Interviewer: The target is a YafO family toxin from a type II toxin-antitoxin system of Glaesserella parasuis, and the sequence may cover only one domain of it. What chemical problem does its binding site pose?

Designer: It is a mixed surface. Greasy side chains from several helices and loops form a patch that needs covering, but acidic and basic groups sit in and around it. A binder has to bury the first kind and find partners for the second, without setting like charges against each other.

Interviewer: Here are the two chains, with the binder, a nanobody, numbered straight along its sequence.
Target: MVEIYLSPFVIMTDGLAKLINDLMLLEQSMGHFRPDTIGNWGAFEENPRAMLALVKKVHVAVSNEDFERWKKKTGQNRKSDNYLIYTKHELEENTFLILDFITPDAHQKIKSKLSDIVLFAEIFQNCHSAKIAEHFRRFEEIK
Starting binder: EVQLVESGGGVVQPGGSLRLSCVASRINFSRSVFAWYRQTPGNQRDWLATIFVTGATEYADSVKGRFTVSRDNAKNTVYLQMNSLRPEDTALYYCRDFNNRYWGQGTLVTVSS

Computed backbone of the complex, before any changes:
């Protein structure tokens, strides 16, 4: 069963809840199934702390314009300025922390936010399952 | 808007103790995650401790065992108890509200003989 937690930066909306569910489809398929809202999937390779804390990002489509630009693109070529940022727990099975949802202008905005994001990813990675629930709110799935 | 006001800094000798306070003026204090940071001239702010909504805490290795963060939701106040102070603890200390992404203005701690 997938367990999803939220950092203090996350403000839930119905739109974000949908994106989180779509992200889990990508993760559960180990990247073989990519929902049409999910594009480029990567890490912050030039930040050693982010890499050690297993911080990843996906570009997401949120506007009609985003979807129109993506019609002629596939997979990793689907890039946007909306990032959904998360980490998968290395040791606790199927356990995730949603770190931030940055829109619009995510490419620029991430520069000032990444250190905070990494801090919470590090805290999460160093927690066992019971302690995770003491620190982070649980995502309640919406269908 | 959120305002965070730190106080309690001052001059103390090595081995001494100080208690810092951070008073917040926002309604949702009990639902916010707070942290203490410190900064020396020419350097980035260093994370020290975080206190979560539940009261659970996490500490940087450099201060674990010497510093204790706590909160009083009735007073909208976060505390940092600093014990066994060392000269390298000399810094400007900041309180931060992660939910609103706010910084206080800081309070100066000087540890010297």
């Amino acid at each position: 069963m997938v367990e999803i937690y939220l950092s203090p930066f996350v403000i839930m909306t119905d739109g974000l809840a949908k994106l989180i569910n779509d992200l889990m489809l990508l993760e559960q398929s180990m990247g073989h199934f990519r929902p049409d809202t999910i594009g480029n999937w990567g890490a912050f390779e030039e930040n050693p702390r982010a890499m050690l804390a297993l911080v990843k990002k996906v570009h997401v489509a949120v506007s009609n314009e985003d979807f129109e630009r993506w019609k002629k693109k596939t997979g990793q070529n689907r890039k946007s300025d909306n990032y959904l940022i998360y980490t998968k727990h290395e040791l606790e099975e199927n356990t995730f922390l949603i770190l931030d949802f940055i829109t619009p202008d995510a490419h620029q905005k991430i520069k000032s936010k990444l250190s905070d994001i990494v801090l919470f990813a590090e805290i999460f990675q160093n927690c066992h399952s019971a302690k995770i629930a003491e620190h982070f709110r649980r995502f309640e799935e919406i269908k | 808007e959120v305002q965070l006001v730190e106080s309690g800094g001052g001059v103390v000798q090595p081995g001494g103790s100080l208690r810092l306070s951070c008073v917040a003026s926002r309604i949702n204090f009990s639902r916010s995650v707070f942290a203490w940071y410190r900064q020396t001239p020419g350097n980035q702010r260093d994370w020290l401790a975080t206190i979560f909504v539940t009261g659970a805490t996490e500490y940087a290795d450099s201060v674990k065992g010497r510093f204790t963060v706590s909160r009083d939701n009735a007073k909208n106040t976060v505390y940092l108890q600093m014990n066994s102070l060392r000269p390298e603890d000399t810094a400007l200390y900041y309180c931060r509200d992660f939910n609103n992404r706010y910084w206080g203005q800081g309070t100066l701690v000087t540890v010297s003989s």
How does the starting design meet that surface, and how solid is the evidence?

Designer: No one has measured any of this: the structures, and every verdict on binding, are computed. In the model, the binder's V33, W47, F52 and F98 cover the target's P8, F9, L119, F120 and I123. Around them, T54 hydrogen-bonds to the backbone of the target's E134, E58 pairs with K131 and H135, R96 forms a salt bridge with D116, and R101 forms one with D100 while lying against F9 and K113.

Interviewer: The first step joins two mutations, T54I + R101T. What happens?

Designer: A large predicted loss, so the starting design remains the incumbent. T54, in CDR2, had its hydrogen bond to the target's E134 backbone, and R101, in CDR3, its salt bridge with D100. The model no longer places the complex with any confidence. Isoleucine cannot make that hydrogen bond and threonine carries no charge, so either change could plausibly hurt; the pair doesn't say which does.

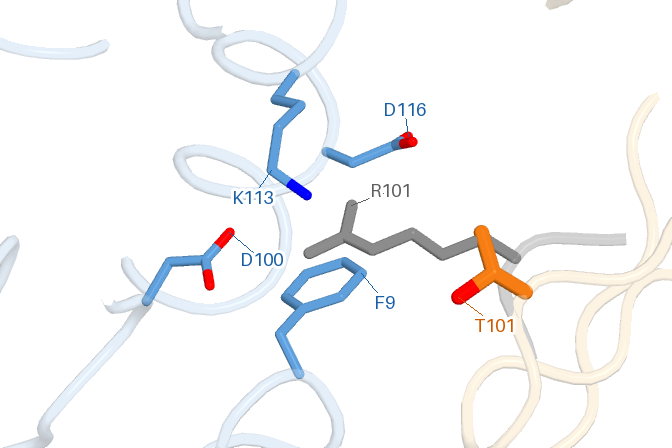
Close-up of R101T, with the old side chain in gray, the new one in orange and the target's F9, D100, K113 and D116 in blue. In every panel, a dashed line is a polar contact in that particular model; the description keeps to bonds found in a majority of the models.

Interviewer: Then R101L by itself, on the same starting design?

Designer: Predicted affinity is far lower, and the incumbent stays. Leucine could still offer grease to the target's F9, but it has no charge for D100. The predicted pose again becomes unreliable, which suggests that the arginine's charge matters here.

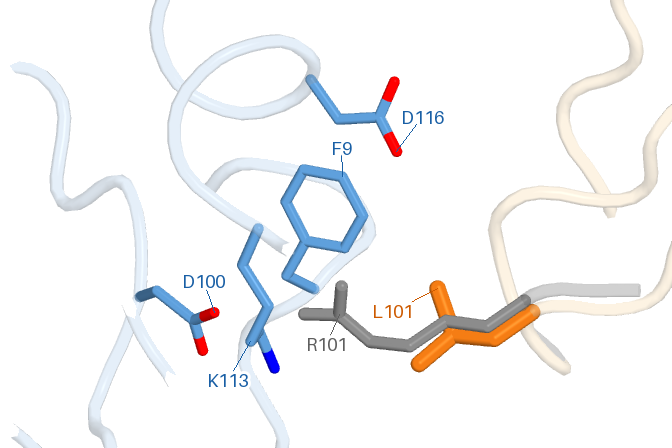
Close-up of R101L beside the target's F9, D100, K113 and D116.

Interviewer: Next, E58M + R101T?

Designer: Computed binding goes down sharply; nothing is carried forward. E58, in CDR2, had a salt bridge with the target's K131 and a hydrogen bond to H135, and methionine can offer neither. R101T also removes the charge facing D100. With no trustworthy pose and two mutations at once, the blame can't be divided.

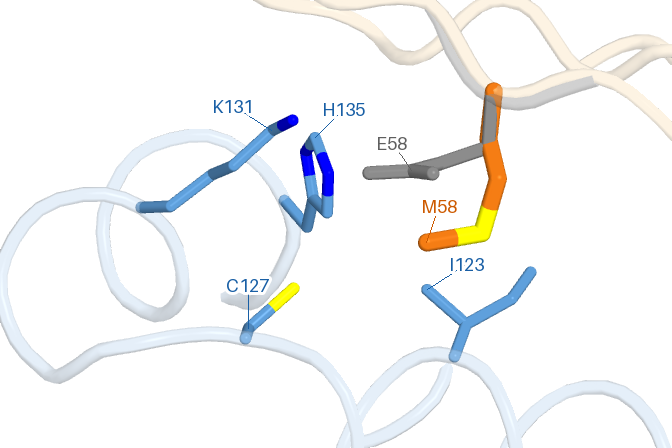
E58M laid onto the earlier design's pose, near the target's I123, C127, K131 and H135.

Interviewer: R31Q + F98I changes one residue in CDR1 and one in CDR3. How does that fare?

Designer: This brings a predicted gain, and the double mutant becomes the incumbent. Residue 31 has no steady target contact before or after. At 98, phenylalanine lay against the target's P8, F9, D116, L119 and F120; isoleucine keeps only P8, F9 and F120. V33 and F52 each give up a contact too. Fewer contacts with a better verdict means the contacts don't explain the gain, and neither mutation can claim it alone.

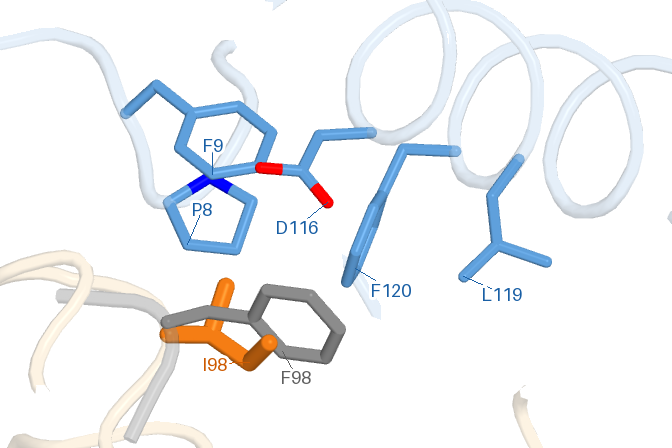
Close-up of F98I with the target's P8, F9, D116, L119 and F120.

Interviewer: Back to 101, on the new incumbent: R101F?

Designer: A large predicted loss, so it is dropped. In this incumbent, R101 reaches both D100 and D116 of the target. Phenylalanine holds on to F9 but loses both salt bridges and the contact with K113. An aromatic ring probably can't make up for the missing charge beside two acids.

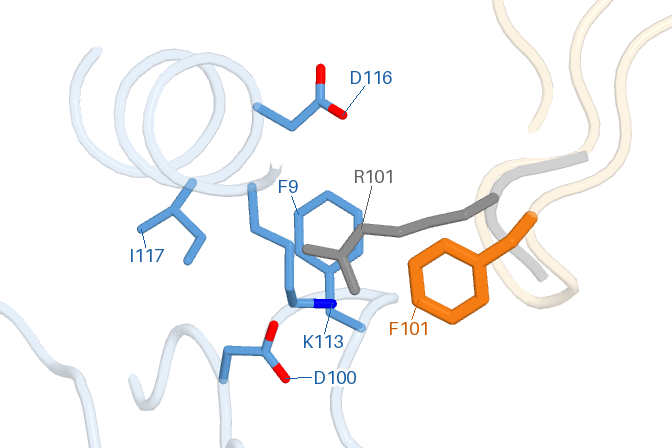
Close-up of R101F near the target's F9, D100, K113, D116 and I117.

Interviewer: And its CDR3 neighbour, N99I?

Designer: Predicted affinity falls a long way, and the incumbent holds. The side chain of N99 hydrogen-bonds to the backbone of the target's P8. Isoleucine has no polar group to replace that bond, a likely reason for the damage, though the model gives no dependable pose to check.

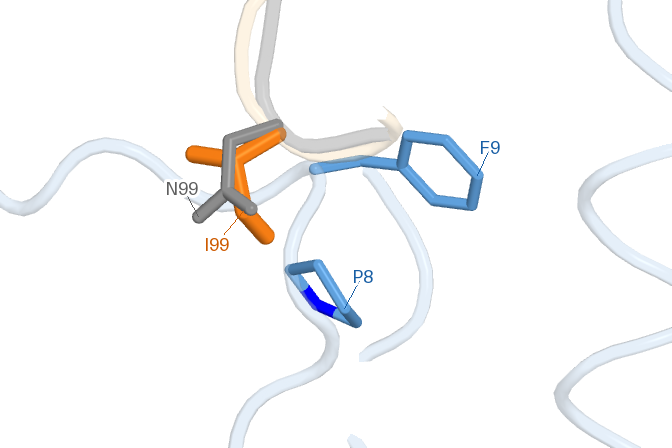
N99I laid onto the earlier design's pose, beside the target's P8 and F9.

Interviewer: A56R + R96L adds an arginine in CDR2 and removes one in CDR3. The result?

Designer: Computed binding drops heavily; both mutations are set aside. A56 only grazed the target's E134 and H135, whereas R96 had a salt bridge with D116 that leucine cannot form. Losing that charge pair may well matter, but the bulky new arginine could be at fault too, and the pose is too uncertain to tell.

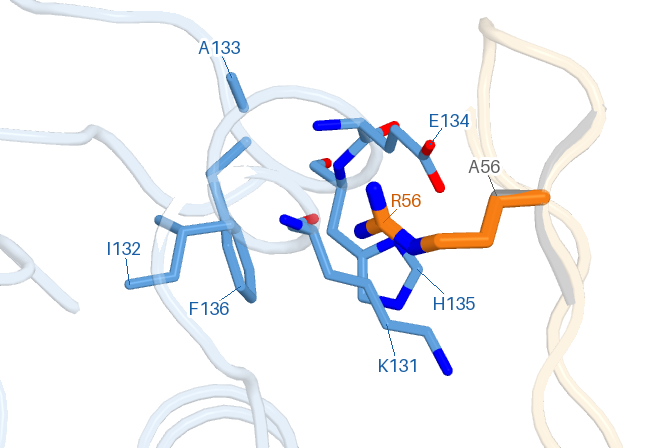
A56R laid onto the earlier design's pose, among the target's K131, I132, A133, E134, H135 and F136.

Interviewer: What about S32H, in CDR1?

Designer: It gives a predicted gain and becomes part of the incumbent. Neither serine nor histidine touches the target steadily. The one recorded difference is next door, where V33 regains its contact with the target's F120. The histidine may act indirectly, through the loop, but the contacts are thin support for that.

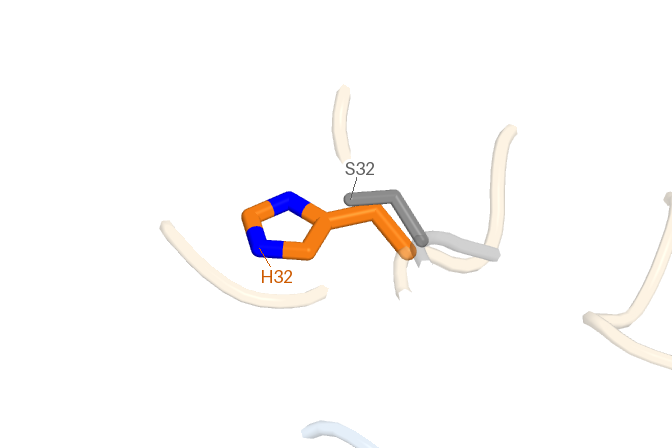
Close-up of S32H, with no target residue near enough to be drawn.

Interviewer: N99L + R101N alters two CDR3 positions together. Does the incumbent change?

Designer: No; there is a large predicted loss. Leucine at 99 gives up the hydrogen bond to the target's P8 backbone and lies against I11 instead. Asparagine at 101 is polar but uncharged, and has no steady contact at all. Y37 picks up a hydrogen bond to D116 and A56 a contact with H135, which evidently don't compensate. The two changes can't be weighed separately here.

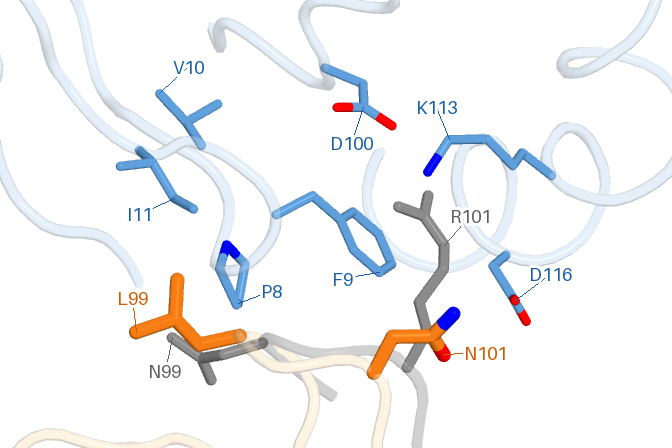
Close-up of R101N and N99L with the target's P8, F9, V10, I11, D100, K113 and D116.

Interviewer: R101K keeps the positive charge. Is charge enough?

Designer: Apparently not: predicted affinity is much lower, and R101 stays. In the model, lysine loses the salt bridges with the target's D100 and D116 and the contact with F9, yet remains close to the like-charged K113. V33 also loses F120. The likely lesson is that the charge must actually reach the acids, which arginine manages and lysine doesn't.

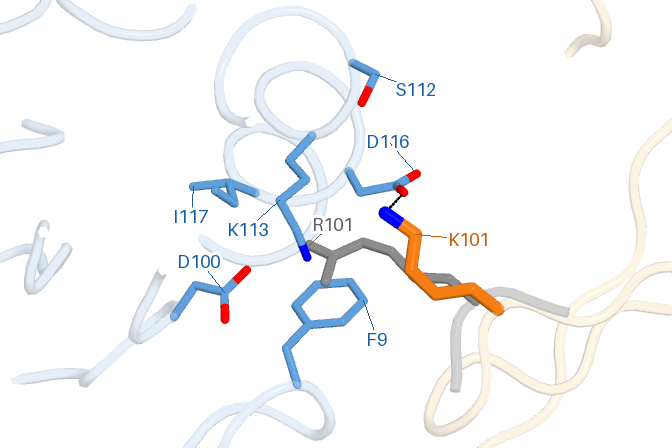
Close-up of R101K near the target's F9, D100, S112, K113, D116 and I117.

Interviewer: A56S puts a hydroxyl in CDR2. What does it do?

Designer: Computed binding goes up, and the serine joins the incumbent. Alanine merely rested against the target's E134. Serine hydrogen-bonds to the backbone of E134 and to H135, a plausible source of the gain. W47 also reaches I123, while T54 loses some packing against E134.

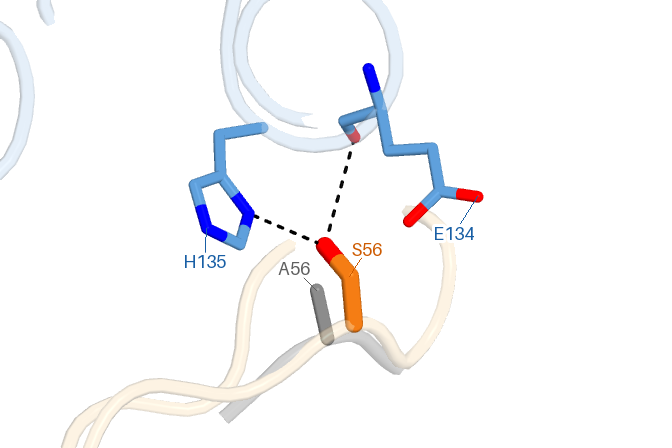
Close-up of A56S with the target's E134 and H135.

Interviewer: One residue along, T57L?

Designer: No real change is predicted, so the incumbent stays as it is. Threonine and leucine alike only brush the target's K131 and H135. A side chain at the margin probably has little to win or lose.

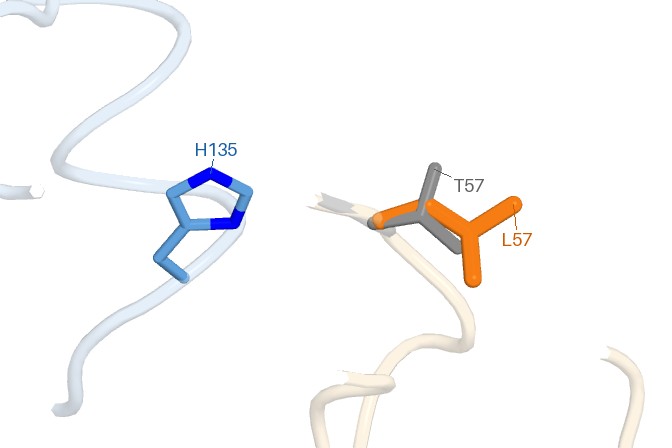
Close-up of T57L near the target's H135.

Interviewer: R101I, then?

Designer: A predicted loss, plain but not as severe as the others at 101. The arginine is kept. Isoleucine barely meets the target's K113 and forms no salt bridge with D100 or D116, and N99 loses its hydrogen bond to P8's backbone. Missing charge is again the simplest reading.

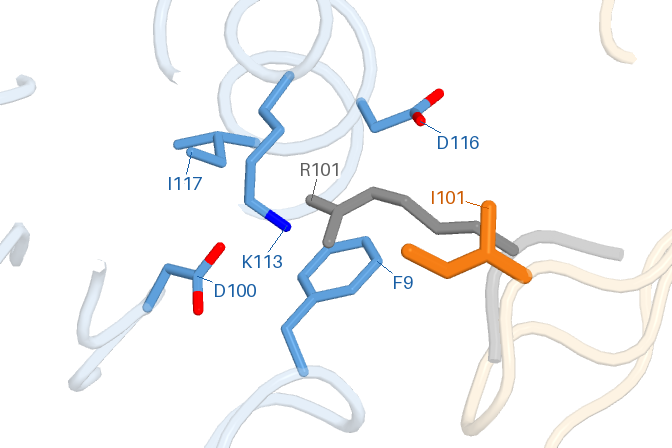
Close-up of R101I among the target's F9, D100, K113, D116 and I117.

Interviewer: And T57Y, a much larger side chain at 57?

Designer: Predicted affinity is about level with the incumbent, which is retained. Tyrosine, like threonine, only skims the target's K131 and H135, so the added ring seems to find nothing to hold.

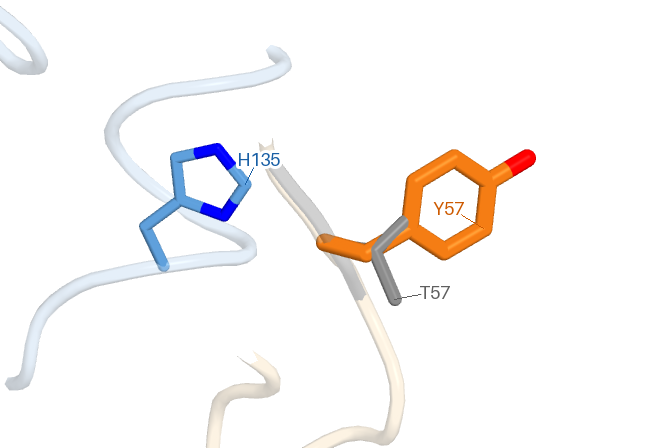
Close-up of T57Y near the target's H135.

Interviewer: N99I returns, now on the updated incumbent. Does the newer background alter the verdict?

Designer: It doesn't: the predicted loss is large again, and N99 remains. This time the pose can be read. The hydrogen bond to the target's P8 backbone is gone, isoleucine scarcely meets P8, and neighbouring I98 loses its own contact there. That fits a need for a polar side chain at 99.

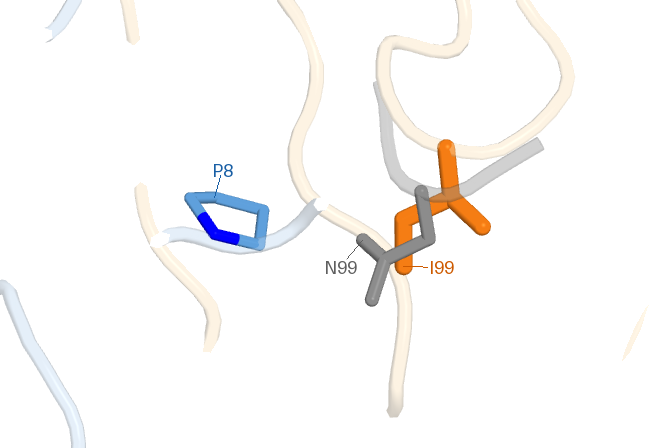
Close-up of N99I beside the target's P8.

Interviewer: S56I + T57Y?

Designer: Computed binding falls steeply, and the incumbent is unchanged. Isoleucine at 56 packs against the target's E134 and H135 but loses both of serine's hydrogen bonds. W47, F52 and N99 each lose a contact as well. Since T57Y alone makes little difference, S56I is the likelier culprit, unless the two interfere with each other.

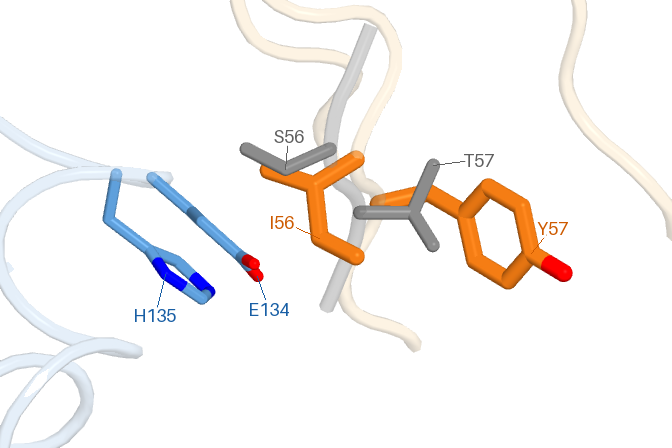
Close-up of S56I and T57Y with the target's E134 and H135.

Interviewer: And E58I, on its own?

Designer: A large predicted loss; E58 stays. The glutamate lay against the target's I123 and H135 and hydrogen-bonded to H135. Isoleucine keeps I123 only, and W47 lets go of I123. Grease in place of an acid probably leaves H135 without its polar partner.

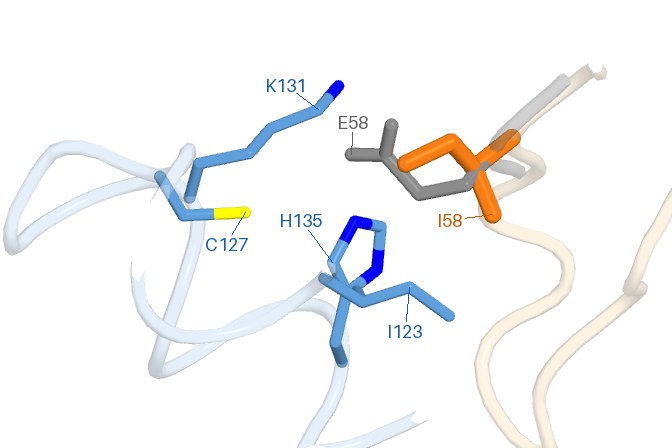
Close-up of E58I with the target's I123, C127, K131 and H135.

Interviewer: So where does the design end up?

Designer: The best design is the incumbent from the A56S step. It carries R31Q, S32H, A56S and F98I, and its predicted affinity is far higher than the starting design's.
Final binder: EVQLVESGGGVVQPGGSLRLSCVASRINFSQHVFAWYRQTPGNQRDWLATIFVTGSTEYADSVKGRFTVSRDNAKNTVYLQMNSLRPEDTALYYCRDINNRYWGQGTLVTVSS

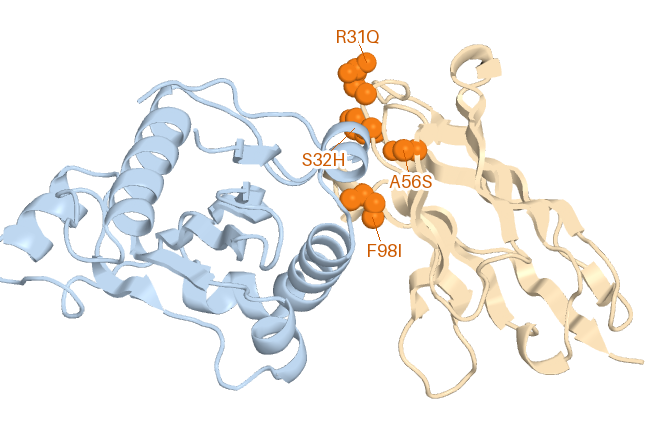
The whole final complex, target in pale blue and binder in pale orange, with the side chains that differ from the start as orange spheres.

Interviewer: What does this target want from a binder?

Designer: The predictions favor a greasy centre held by exact polar contacts. V33, W47, F52 and I98 cover the target's P8, F9, L119, F120 and I123. The first three are never varied, and isoleucine's advantage over phenylalanine at 98 is known only alongside R31Q.

The clearest demand is arginine at 101, facing D100 and D116. Leucine, phenylalanine, isoleucine and even lysine all do worse there; threonine and asparagine fail too, but only in pairs. Position 99 favors asparagine, for P8's backbone, and 58 favors glutamate, for H135. Position 56 suits a small hydroxyl side chain; isoleucine and arginine there appear only in losing pairs. R96, opposite D116, and T54, at E134's backbone, look worth keeping, though neither is tested alone.

Position 57 tolerates leucine or tyrosine, so it has room for other needs. Histidine at 32 helps for reasons the contacts leave open. The thing to avoid is trading a polar side chain that has a partner on the target for a greasy one: at 58, 99 and 101, the predictions go against it every time.